Researcher: Here are the two chains we're discussing. The target is a single-stranded DNA-binding protein from an unclassified Holdemania, and the sequence may be only one domain of it.

Target sequence: MINTVICSGKIGTDLIYNKTAKGDSYAFLKLAVPKRYLGDENRNTHVLIQFNCYGKVADNAFEYAVKGDFCEVQGHVDLDRKRGIMLVADSIRFVSGSRREPADKLGGEEFKGVDDYE

Starting binder, a 63-residue minibinder: GPEEEIEDMKAGHPPESFILMAAYNEAVNAGKSDREVDRLFSEIERYDKSFQKRLSAAVDAAQ

Folding the sequences together gives this model.
Amino acid sequence: MINTVICSGKIGTDLIYNKTAKGDSYAFLKLAVPKRYLGDENRNTHVLIQFNCYGKVADNAFEYAVKGDFCEVQGHVDLDRKRGIMLVADSIRFVSGSRREPADKLGGEEFKGVDDYE
Amino acid sequence: GPEEEIEDMKAGHPPESFILMAAYNEAVNAGKSDREVDRLFSEIERYDKSFQKRLSAAVDAAQ
Repeated sequence: MINTVICSGKIGTDLIYNKTAKGDSYAFLKLAVPKRYLGDENRNTHVLIQFNCYGKVADNAFEYAVKGDFCEVQGHVDLDRKRGIMLVADSIRFVSGSRREPADKLGGEEFKGVDDYE
Repeated sequence: GPEEEIEDMKAGHPPESFILMAAYNEAVNAGKSDREVDRLFSEIERYDKSFQKRLSAAVDAAQ
């Protein structure tokens, strides 16, 4: 039986996370996922997709998720009585520092758009 | 009470969050200006901050 969704992209917003007194951890990860069809090469063609994270997956996201970093999510589709279809993360691979900060690429004609290298 | 709010929040964002994300995604899909797309993204960020604050308060109240 197959119930799998796989998405990759940049973490679009700060992680929503909490842990209850009972020890239940949960998080909501919003991922900027590239559109399947790309019609405009001059525009960012990403959509925001939310993954619900629970337990250890949520705790790991709390530890490693950084807005702007790249990550890869494997999860599954579930159904909530109140919210309908939801995506649940089963595993996440975080790519630390993938948001790329400008380091030493300053000055000169060649670097007029240094912020374009993100 | 706080416990009920926590259980509801664990299922995901309220429908309002999905409406904001849908508006953002529709603007991206329609090729709207960077200004309009950025404005919609900012609305999502403001909502998320408010939601996180409300969630944290509910958890604190349950302890």

Where on the target does the binder sit?

Modeller: Mostly on a strand surface made of I16, Y17, N18, F28, K30, L48 and Q50, bordered by loops that carry K67, K82, R83, G107 and G108. The surface mixes greasy and aromatic patches with several positive charges. Two binder helices lie against it. From helix 1, Y24 and M21 pack on the strands, N25 bonds to the backbone of target L48, and D8 pairs with target K82 and R83. From helix 2, D48 pairs with target K30, E45 pairs with target K67, and F51 and L55 add greasy contact. Every structure and every effect on binding here is a computed estimate, and none has been tested in the lab.

Researcher: The first candidate carries two mutations on helix 1. Rate S17I+N29K as positive, negative, or null for affinity.

Modeller: Negative, most likely, and by a wide margin, so the working design stays as it is. Before the change, binder N29 hydrogen-bonds to target K35, while S17 only grazes target K30. The model can't place either new side chain reliably, so there are no new contacts to read. One plausible reason is that a lysine at 29 puts a positive charge next to the positive K35. The mutations come as a pair, though, so neither can be blamed alone.

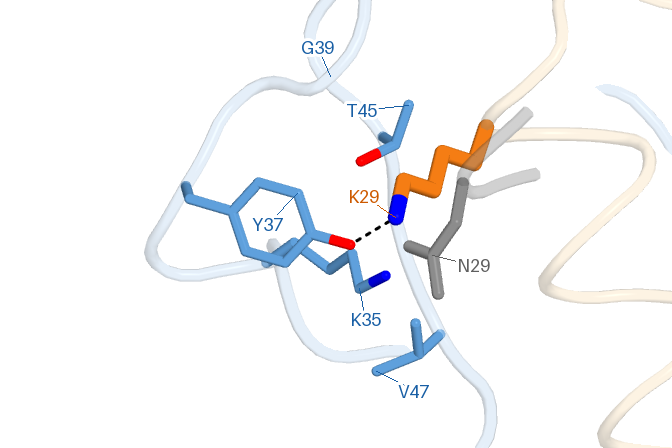
Close-up of N29K, with the old side chain in gray, the new one in orange, and the target's K35, Y37, G39, T45 and V47 in blue. The close-ups each come from a single predicted structure, whose polar contacts are dashed; a bond that most other predictions lack is treated as absent in the text.

Researcher: Now the start of helix 2. Could you give me your best estimate of whether D34W strengthens, weakens or preserves binding to the target?

Modeller: Preserves it, by this estimate, and the working design is unchanged. D34 makes only slight contact with target R43. The tryptophan packs on target G108 instead, and binder H13 and P15 pick up contacts with target R83, H13 also touching M86. My inference is that a glycine offers a large aromatic ring too little surface to grip for a real gain.

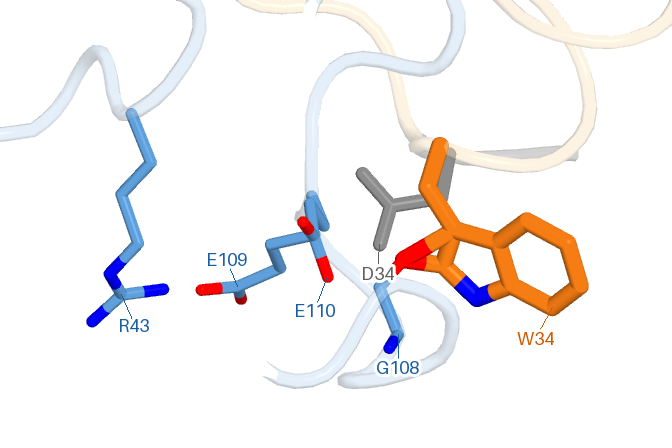
Close-up of D34W with the target's R43, G108, E109 and E110.

Researcher: Back on helix 1, would the H13F+S17D variant be a stronger or a weaker candidate for binding the target?

Modeller: Neither; it seems equivalent, so it isn't carried forward. H13 starts out packed on target I16, F28 and Q50, with a hydrogen bond to K30. As phenylalanine it keeps Q50, adds R83 and loses the rest, though its backbone bond to R83 survives. Meanwhile D17 forms a salt bridge with K30, where S17 had hardly any contact. The new charge pair may make up for what the histidine gave, but the two effects can't be separated here.

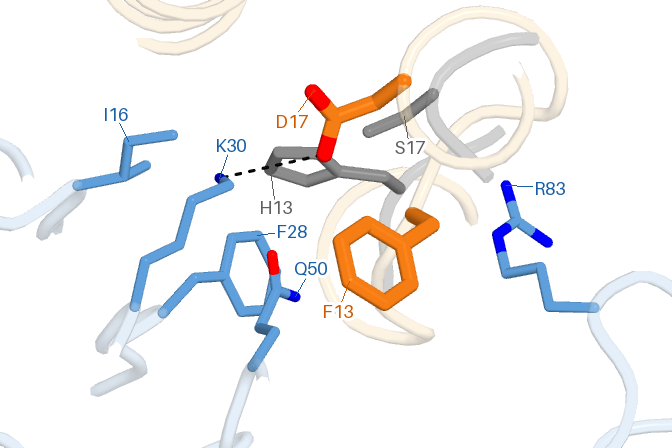
Close-up of H13F+S17D with the target's I16, F28, K30, Q50 and R83.

Researcher: Next, the middle of helix 2. Assuming the D48I variant were built, would it beat the working design at binding the target?

Modeller: Probably not; it would fall short, and the working design keeps its aspartate. D48 packs on target I16 and forms a salt bridge with target K30. The model has no dependable position for the isoleucine, so its contacts are unknown. What is certain is that isoleucine has no charge to offer K30, and that loss probably matters.

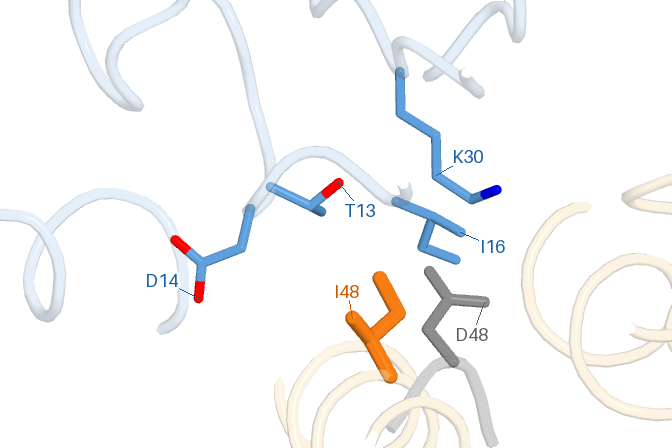
Close-up of D48I with the target's T13, D14, I16 and K30.

Researcher: Two helix 1 mutations together this time. Rate K10M+N25K as positive, negative, or null for affinity.

Modeller: Negative, most likely, so neither mutation is kept. K10 pairs with target D24 and packs on Y26, and its backbone bonds to Y54. N25 packs on target V47, and its side chain bonds to the backbone of L48. Neither replacement is placed with confidence. Methionine can't form the salt bridge, and lysine is a longer, charged stand-in for a compact amide. Either change could be the cause, and this candidate doesn't say which.

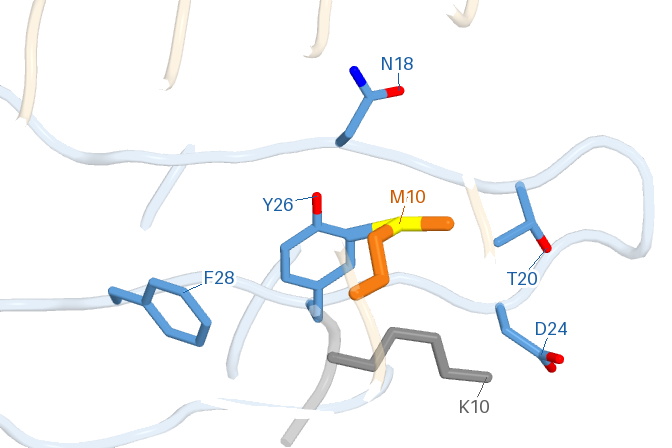
Close-up of K10M with the target's N18, T20, D24, Y26 and F28.

Researcher: Position 48 again, with a much smaller side chain. Could you give me your best estimate of whether D48A strengthens, weakens or preserves binding to the target?

Modeller: Weakens, by this estimate, and the working design stays put. The starting contacts are the same as before: packing on target I16 and a salt bridge with K30. The alanine's placement is too uncertain to interpret. Alanine is small and isoleucine is bulky, yet both are predicted to bind worse, which suggests that the missing negative charge counts for more than the size of the replacement.

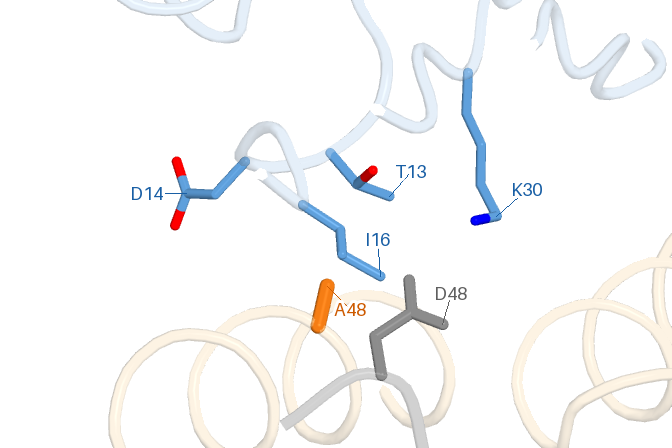
Close-up of D48A with the target's T13, D14, I16 and K30.

Researcher: Near the beginning of helix 1, would the D8F variant be a stronger or a weaker candidate for binding the target?

Modeller: Neither; it seems equivalent, and D8 remains in the working design. That is a little surprising, because D8 forms salt bridges with target K82 and R83, and its backbone also bonds to R83. The phenylalanine makes no lasting contact with the target at all. The contacts don't explain why losing so much costs so little. At most, they suggest that this charge pairing isn't essential to the predicted binding.

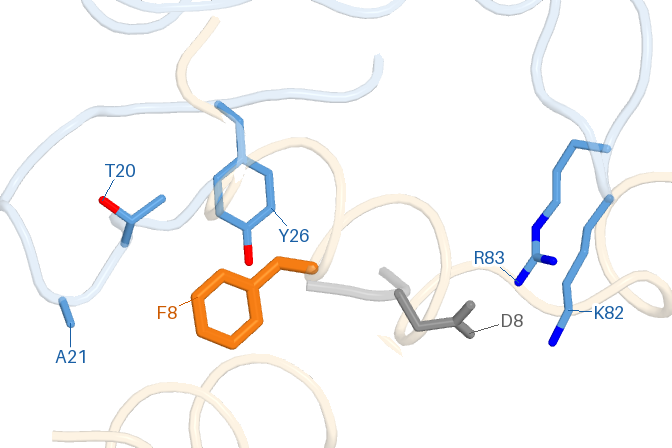
Close-up of D8F with the target's T20, A21, Y26, K82 and R83.

Researcher: One mutation on each helix now. Assuming the M21R+S50A variant were built, would it beat the working design?

Modeller: Probably not; it would fall short, so both original residues stay. M21 packs on target K30 and Q50, while S50 has no steady contact with the target. The model is unsure where both new side chains go. The likelier culprit is M21R, since it swaps a greasy side chain for a positive one beside the positive K30. That is only an inference, because the two mutations weren't separated.

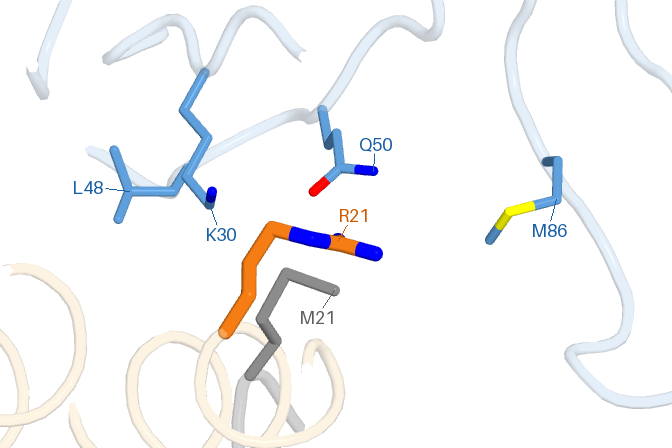
Close-up of M21R with the target's K30, L48, Q50 and M86.

Researcher: Further along helix 1, rate Y24Q as positive, negative, or null for affinity.

Modeller: Negative, most likely, and strongly so. The working design keeps its tyrosine, which packs on target L48. No trustworthy position emerges for the glutamine. It is smaller and more polar than tyrosine and has no aromatic ring, so it is probably a poor substitute against a greasy leucine.

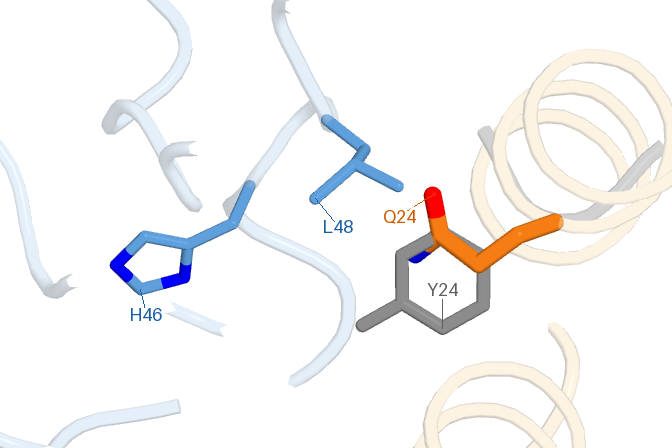
Close-up of Y24Q with the target's H46 and L48.

Researcher: Position 48 once more, now with an aromatic. Could you give me your best estimate of whether D48F strengthens, weakens or preserves binding to the target?

Modeller: Weakens, by this estimate, and by a large amount, so D48 stays. The residue being replaced still packs on target I16 and pairs with K30. As with the other replacements here, the new side chain can't be placed confidently. Phenylalanine lacks the charge, like alanine and isoleucine, and its bulk may add to the problem.

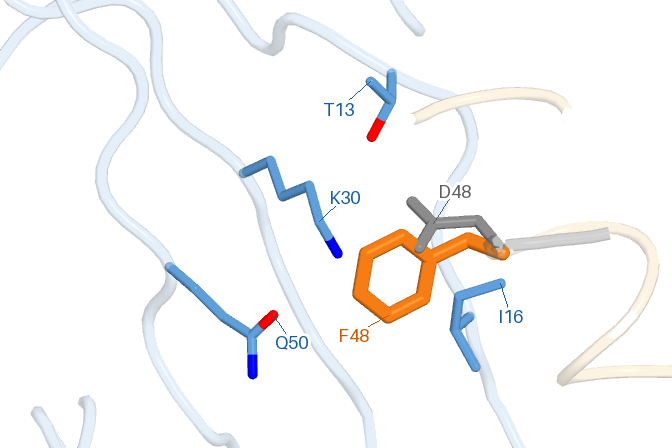
Close-up of D48F with the target's T13, I16, K30 and Q50.

Researcher: Now a proline near the start of helix 1. Would the P14F variant be a stronger or a weaker candidate for binding the target?

Modeller: Stronger, it seems, and by a large margin. P14F joins the working design. P14 has only marginal contact with target R83, whereas F14 packs on F28, N52, R83 and M86. The whole binder shifts in its predicted pose. Binder A11 now packs on K82, and S17 hydrogen-bonds to K30 and Q50. In exchange, D8 loses its salt bridge with R83, and F18 no longer packs there. The likely reason is that a large aromatic side chain fills greasy space that the proline left mostly unused.

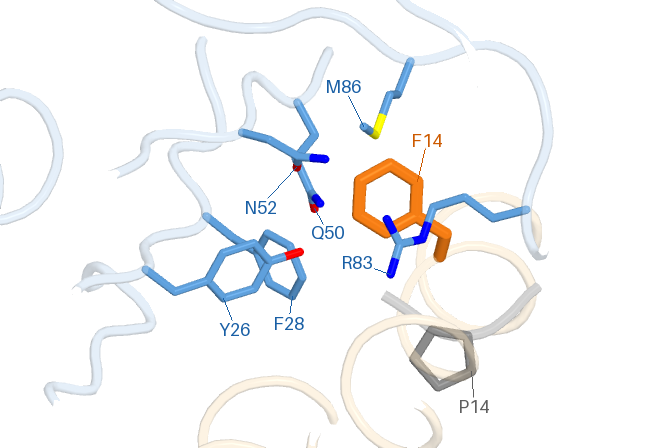
Close-up of P14F with the target's Y26, F28, Q50, N52, R83 and M86.

Researcher: On top of that, one mutation per helix. Assuming the P15L+L55W variant were built, would it beat the working design?

Modeller: Most likely, yes, and both mutations are carried forward. P15 has no steady contact, and L15 packs on target R83. L55 packs only on target N18 in the current pose, while W55 reaches I16, Y17, N18, Y26 and F28. The bond from S17 to Q50 and the packing of Q63 on A21 both disappear. The tryptophan's broad aromatic surface suits that greasy, aromatic patch and could account for much of the gain, but the leucine may contribute too.

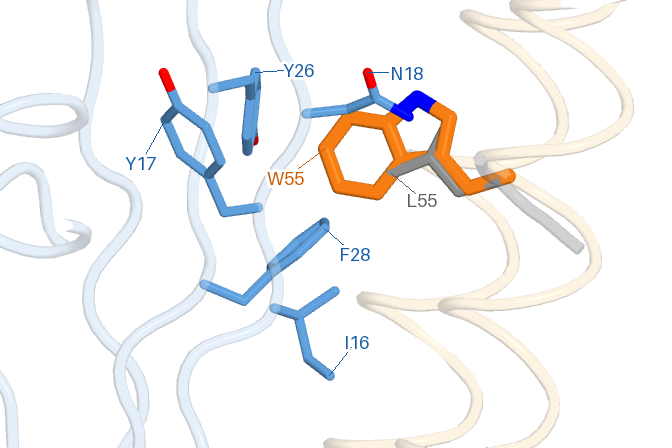
Close-up of L55W with the target's I16, Y17, N18, Y26 and F28.

Researcher: Position 10 comes up again, this time alone. Rate K10Q as positive, negative, or null for affinity.

Modeller: Positive, most likely, and K10Q is added to the working design. In the current pose K10 only packs on target Y26, without the salt bridge to D24 seen at the start. Q10 packs on Y26 as well, so the listed contacts don't explain the improvement. One possibility is that a neutral polar side chain fits better than a lysine whose charge no longer has a partner.

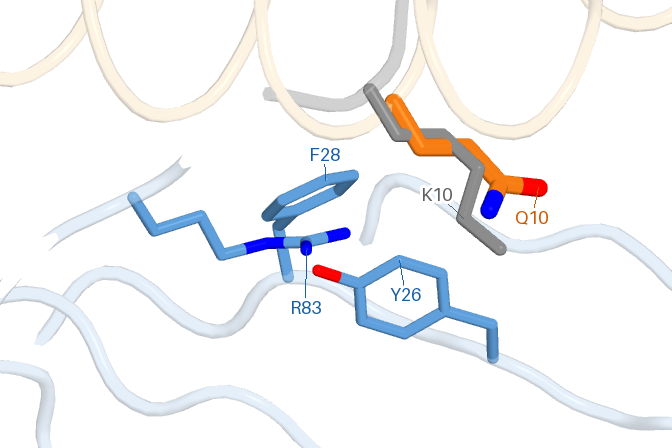
Close-up of K10Q with the target's Y26, F28 and R83.

Researcher: What about adding a hydroxyl at position 14? Could you give me your best estimate of whether F14Y strengthens, weakens or preserves binding to the target?

Modeller: Preserves it, by this estimate, so the working design keeps F14. The tyrosine holds all four of the phenylalanine's packing partners, F28, N52, R83 and M86, and its side chain adds a hydrogen bond to the backbone of target I85. Binder S56 also gains a bond to N18. Those extra bonds bring no predicted benefit, perhaps because the aromatic ring already does most of the work here.

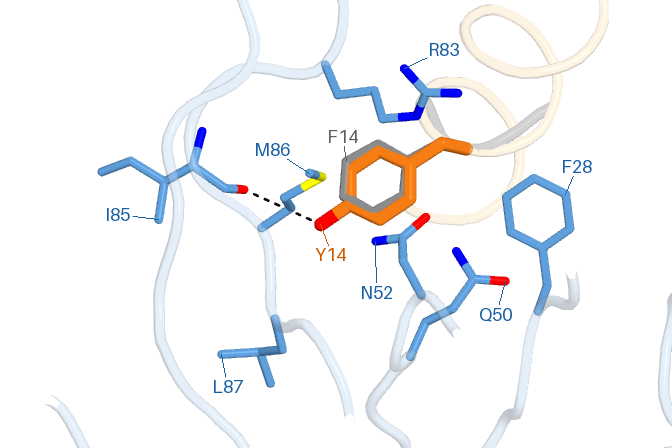
Close-up of F14Y with the target's F28, Q50, N52, R83, I85, M86 and L87.

Researcher: At the far end of helix 1, would the N29D variant be a stronger or a weaker candidate for binding the target?

Modeller: Neither; it seems equivalent, and N29 stays. The hydrogen bond from N29 to target K35 becomes a salt bridge from D29, which also bonds to and packs on Y37. Elsewhere, binder F41 now packs on G12, but binder D34 ends up near target E109, and both are negative. That repulsion may offset part of the gain, though the contacts don't settle it.

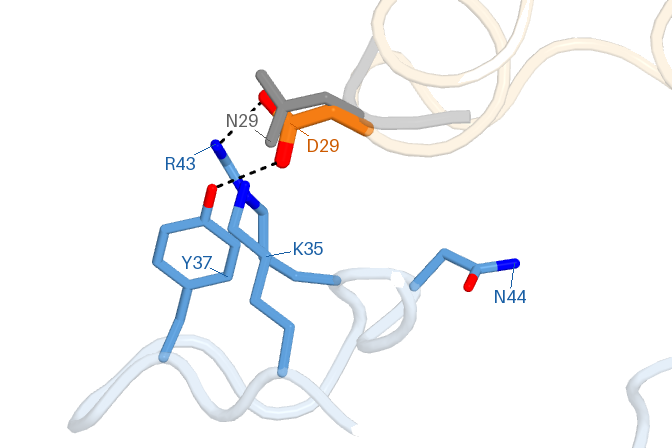
Close-up of N29D with the target's K35, Y37, R43 and N44.

Researcher: And the same mutation with a partner on helix 2? Assuming the N29D+D38E variant were built, would it beat the working design?

Modeller: Probably not; they'd be even, so neither mutation is adopted. D29 again pairs with target K35, and its backbone now bonds to R43. D38 starts with a side-chain bond to the backbone of G108. E38 instead packs on G107 and G108 and shares a backbone-to-backbone bond with G107. Since both acids carry the same charge, the longer one seems to trade one modest contact for another.

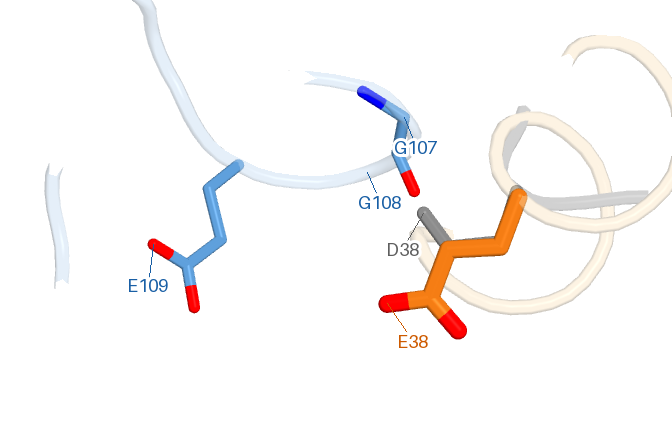
Close-up of D38E with the target's G107, G108 and E109.

Researcher: Position 10 with an aromatic, then. Rate Q10F as positive, negative, or null for affinity.

Modeller: Negative, most likely, so the working design keeps Q10. The phenylalanine actually touches more of the target, packing on Y26, F28 and R83 where Q10 packs on Y26 alone. Binder H13 and S17 both gain bonds to Q50, and F51 gains packing on F28. But A11 and L15 lose their packing on R83, and Q52 loses I16. The bulky ring probably crowds out neighbors that were already well placed.

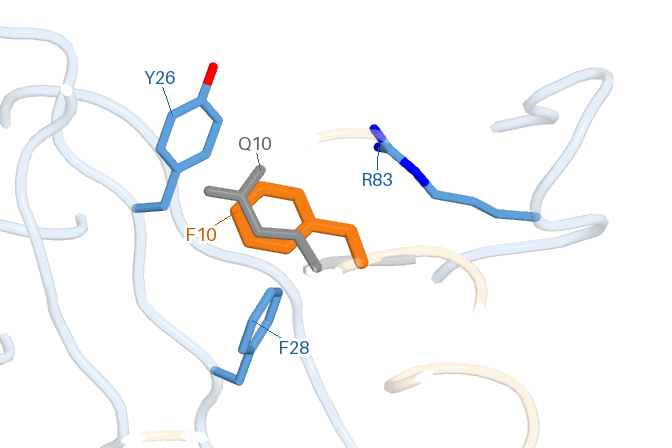
Close-up of Q10F with the target's Y26, F28 and R83.

Researcher: And the binder's last residue, Q63. Could you give me your best estimate of whether Q63F strengthens, weakens or preserves binding to the target?

Modeller: Preserves it, by this estimate, and Q63 stays. The glutamine packs on target A21, and the phenylalanine packs on T20 instead. It swaps one small contact for another, so the larger ring seems to find little to hold at this end of the chain.

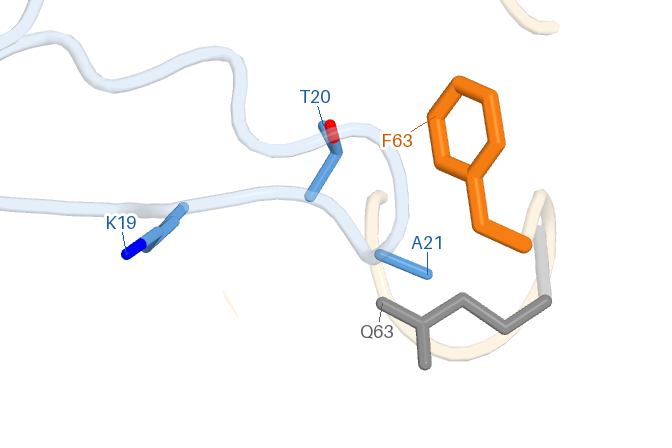
Close-up of Q63F with the target's K19, T20 and A21.

Researcher: So where does the working design end up?

Modeller: The best design overall is the start plus K10Q, P14F, P15L and L55W, and it is predicted to bind far better than the start.

Final design: GPEEEIEDMQAGHFLESFILMAAYNEAVNAGKSDREVDRLFSEIERYDKSFQKRWSAAVDAAQ

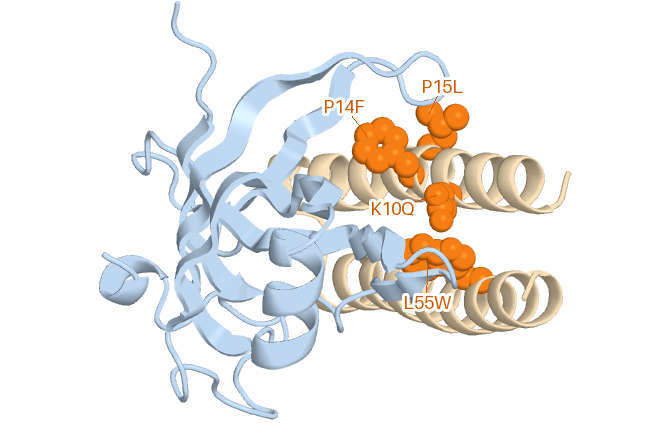
The whole final complex, with the target in pale blue, the binder in pale orange, and the side chains that differ from the start shown as orange spheres.

Researcher: What does this target want from a binder?

Modeller: The predictions favor broad aromatic side chains on the greasy strand patch. Position 14 wants an aromatic ring against target F28 and M86, and phenylalanine and tyrosine do equally well. Position 55 seems to want tryptophan over I16, Y17, Y26 and F28, although that mutation was only tried together with P15L. Position 24 wants its tyrosine against L48 rather than a glutamine.

Charge matters most at position 48. Aspartate pairs with target K30, and alanine, isoleucine and phenylalanine are all predicted to be worse. Position 21 probably wants to stay greasy, and position 25 probably wants its asparagine bonded to the backbone of L48, but the evidence for both comes from paired mutations. Near K35, position 29 accepts asparagine or aspartate, and lysine looks risky.

More contact isn't always better. Position 10 favors glutamine over both lysine and phenylalanine, even though the phenylalanine touches more of the target. Positions 8, 34 and 63 tolerate the large aromatics tried there without any predicted gain, so they are poor places to look for affinity. What to avoid, then, is losing the negative charge beside K30, adding positive charge near K30 or K35, and forcing bulk in where neighboring side chains already pack well.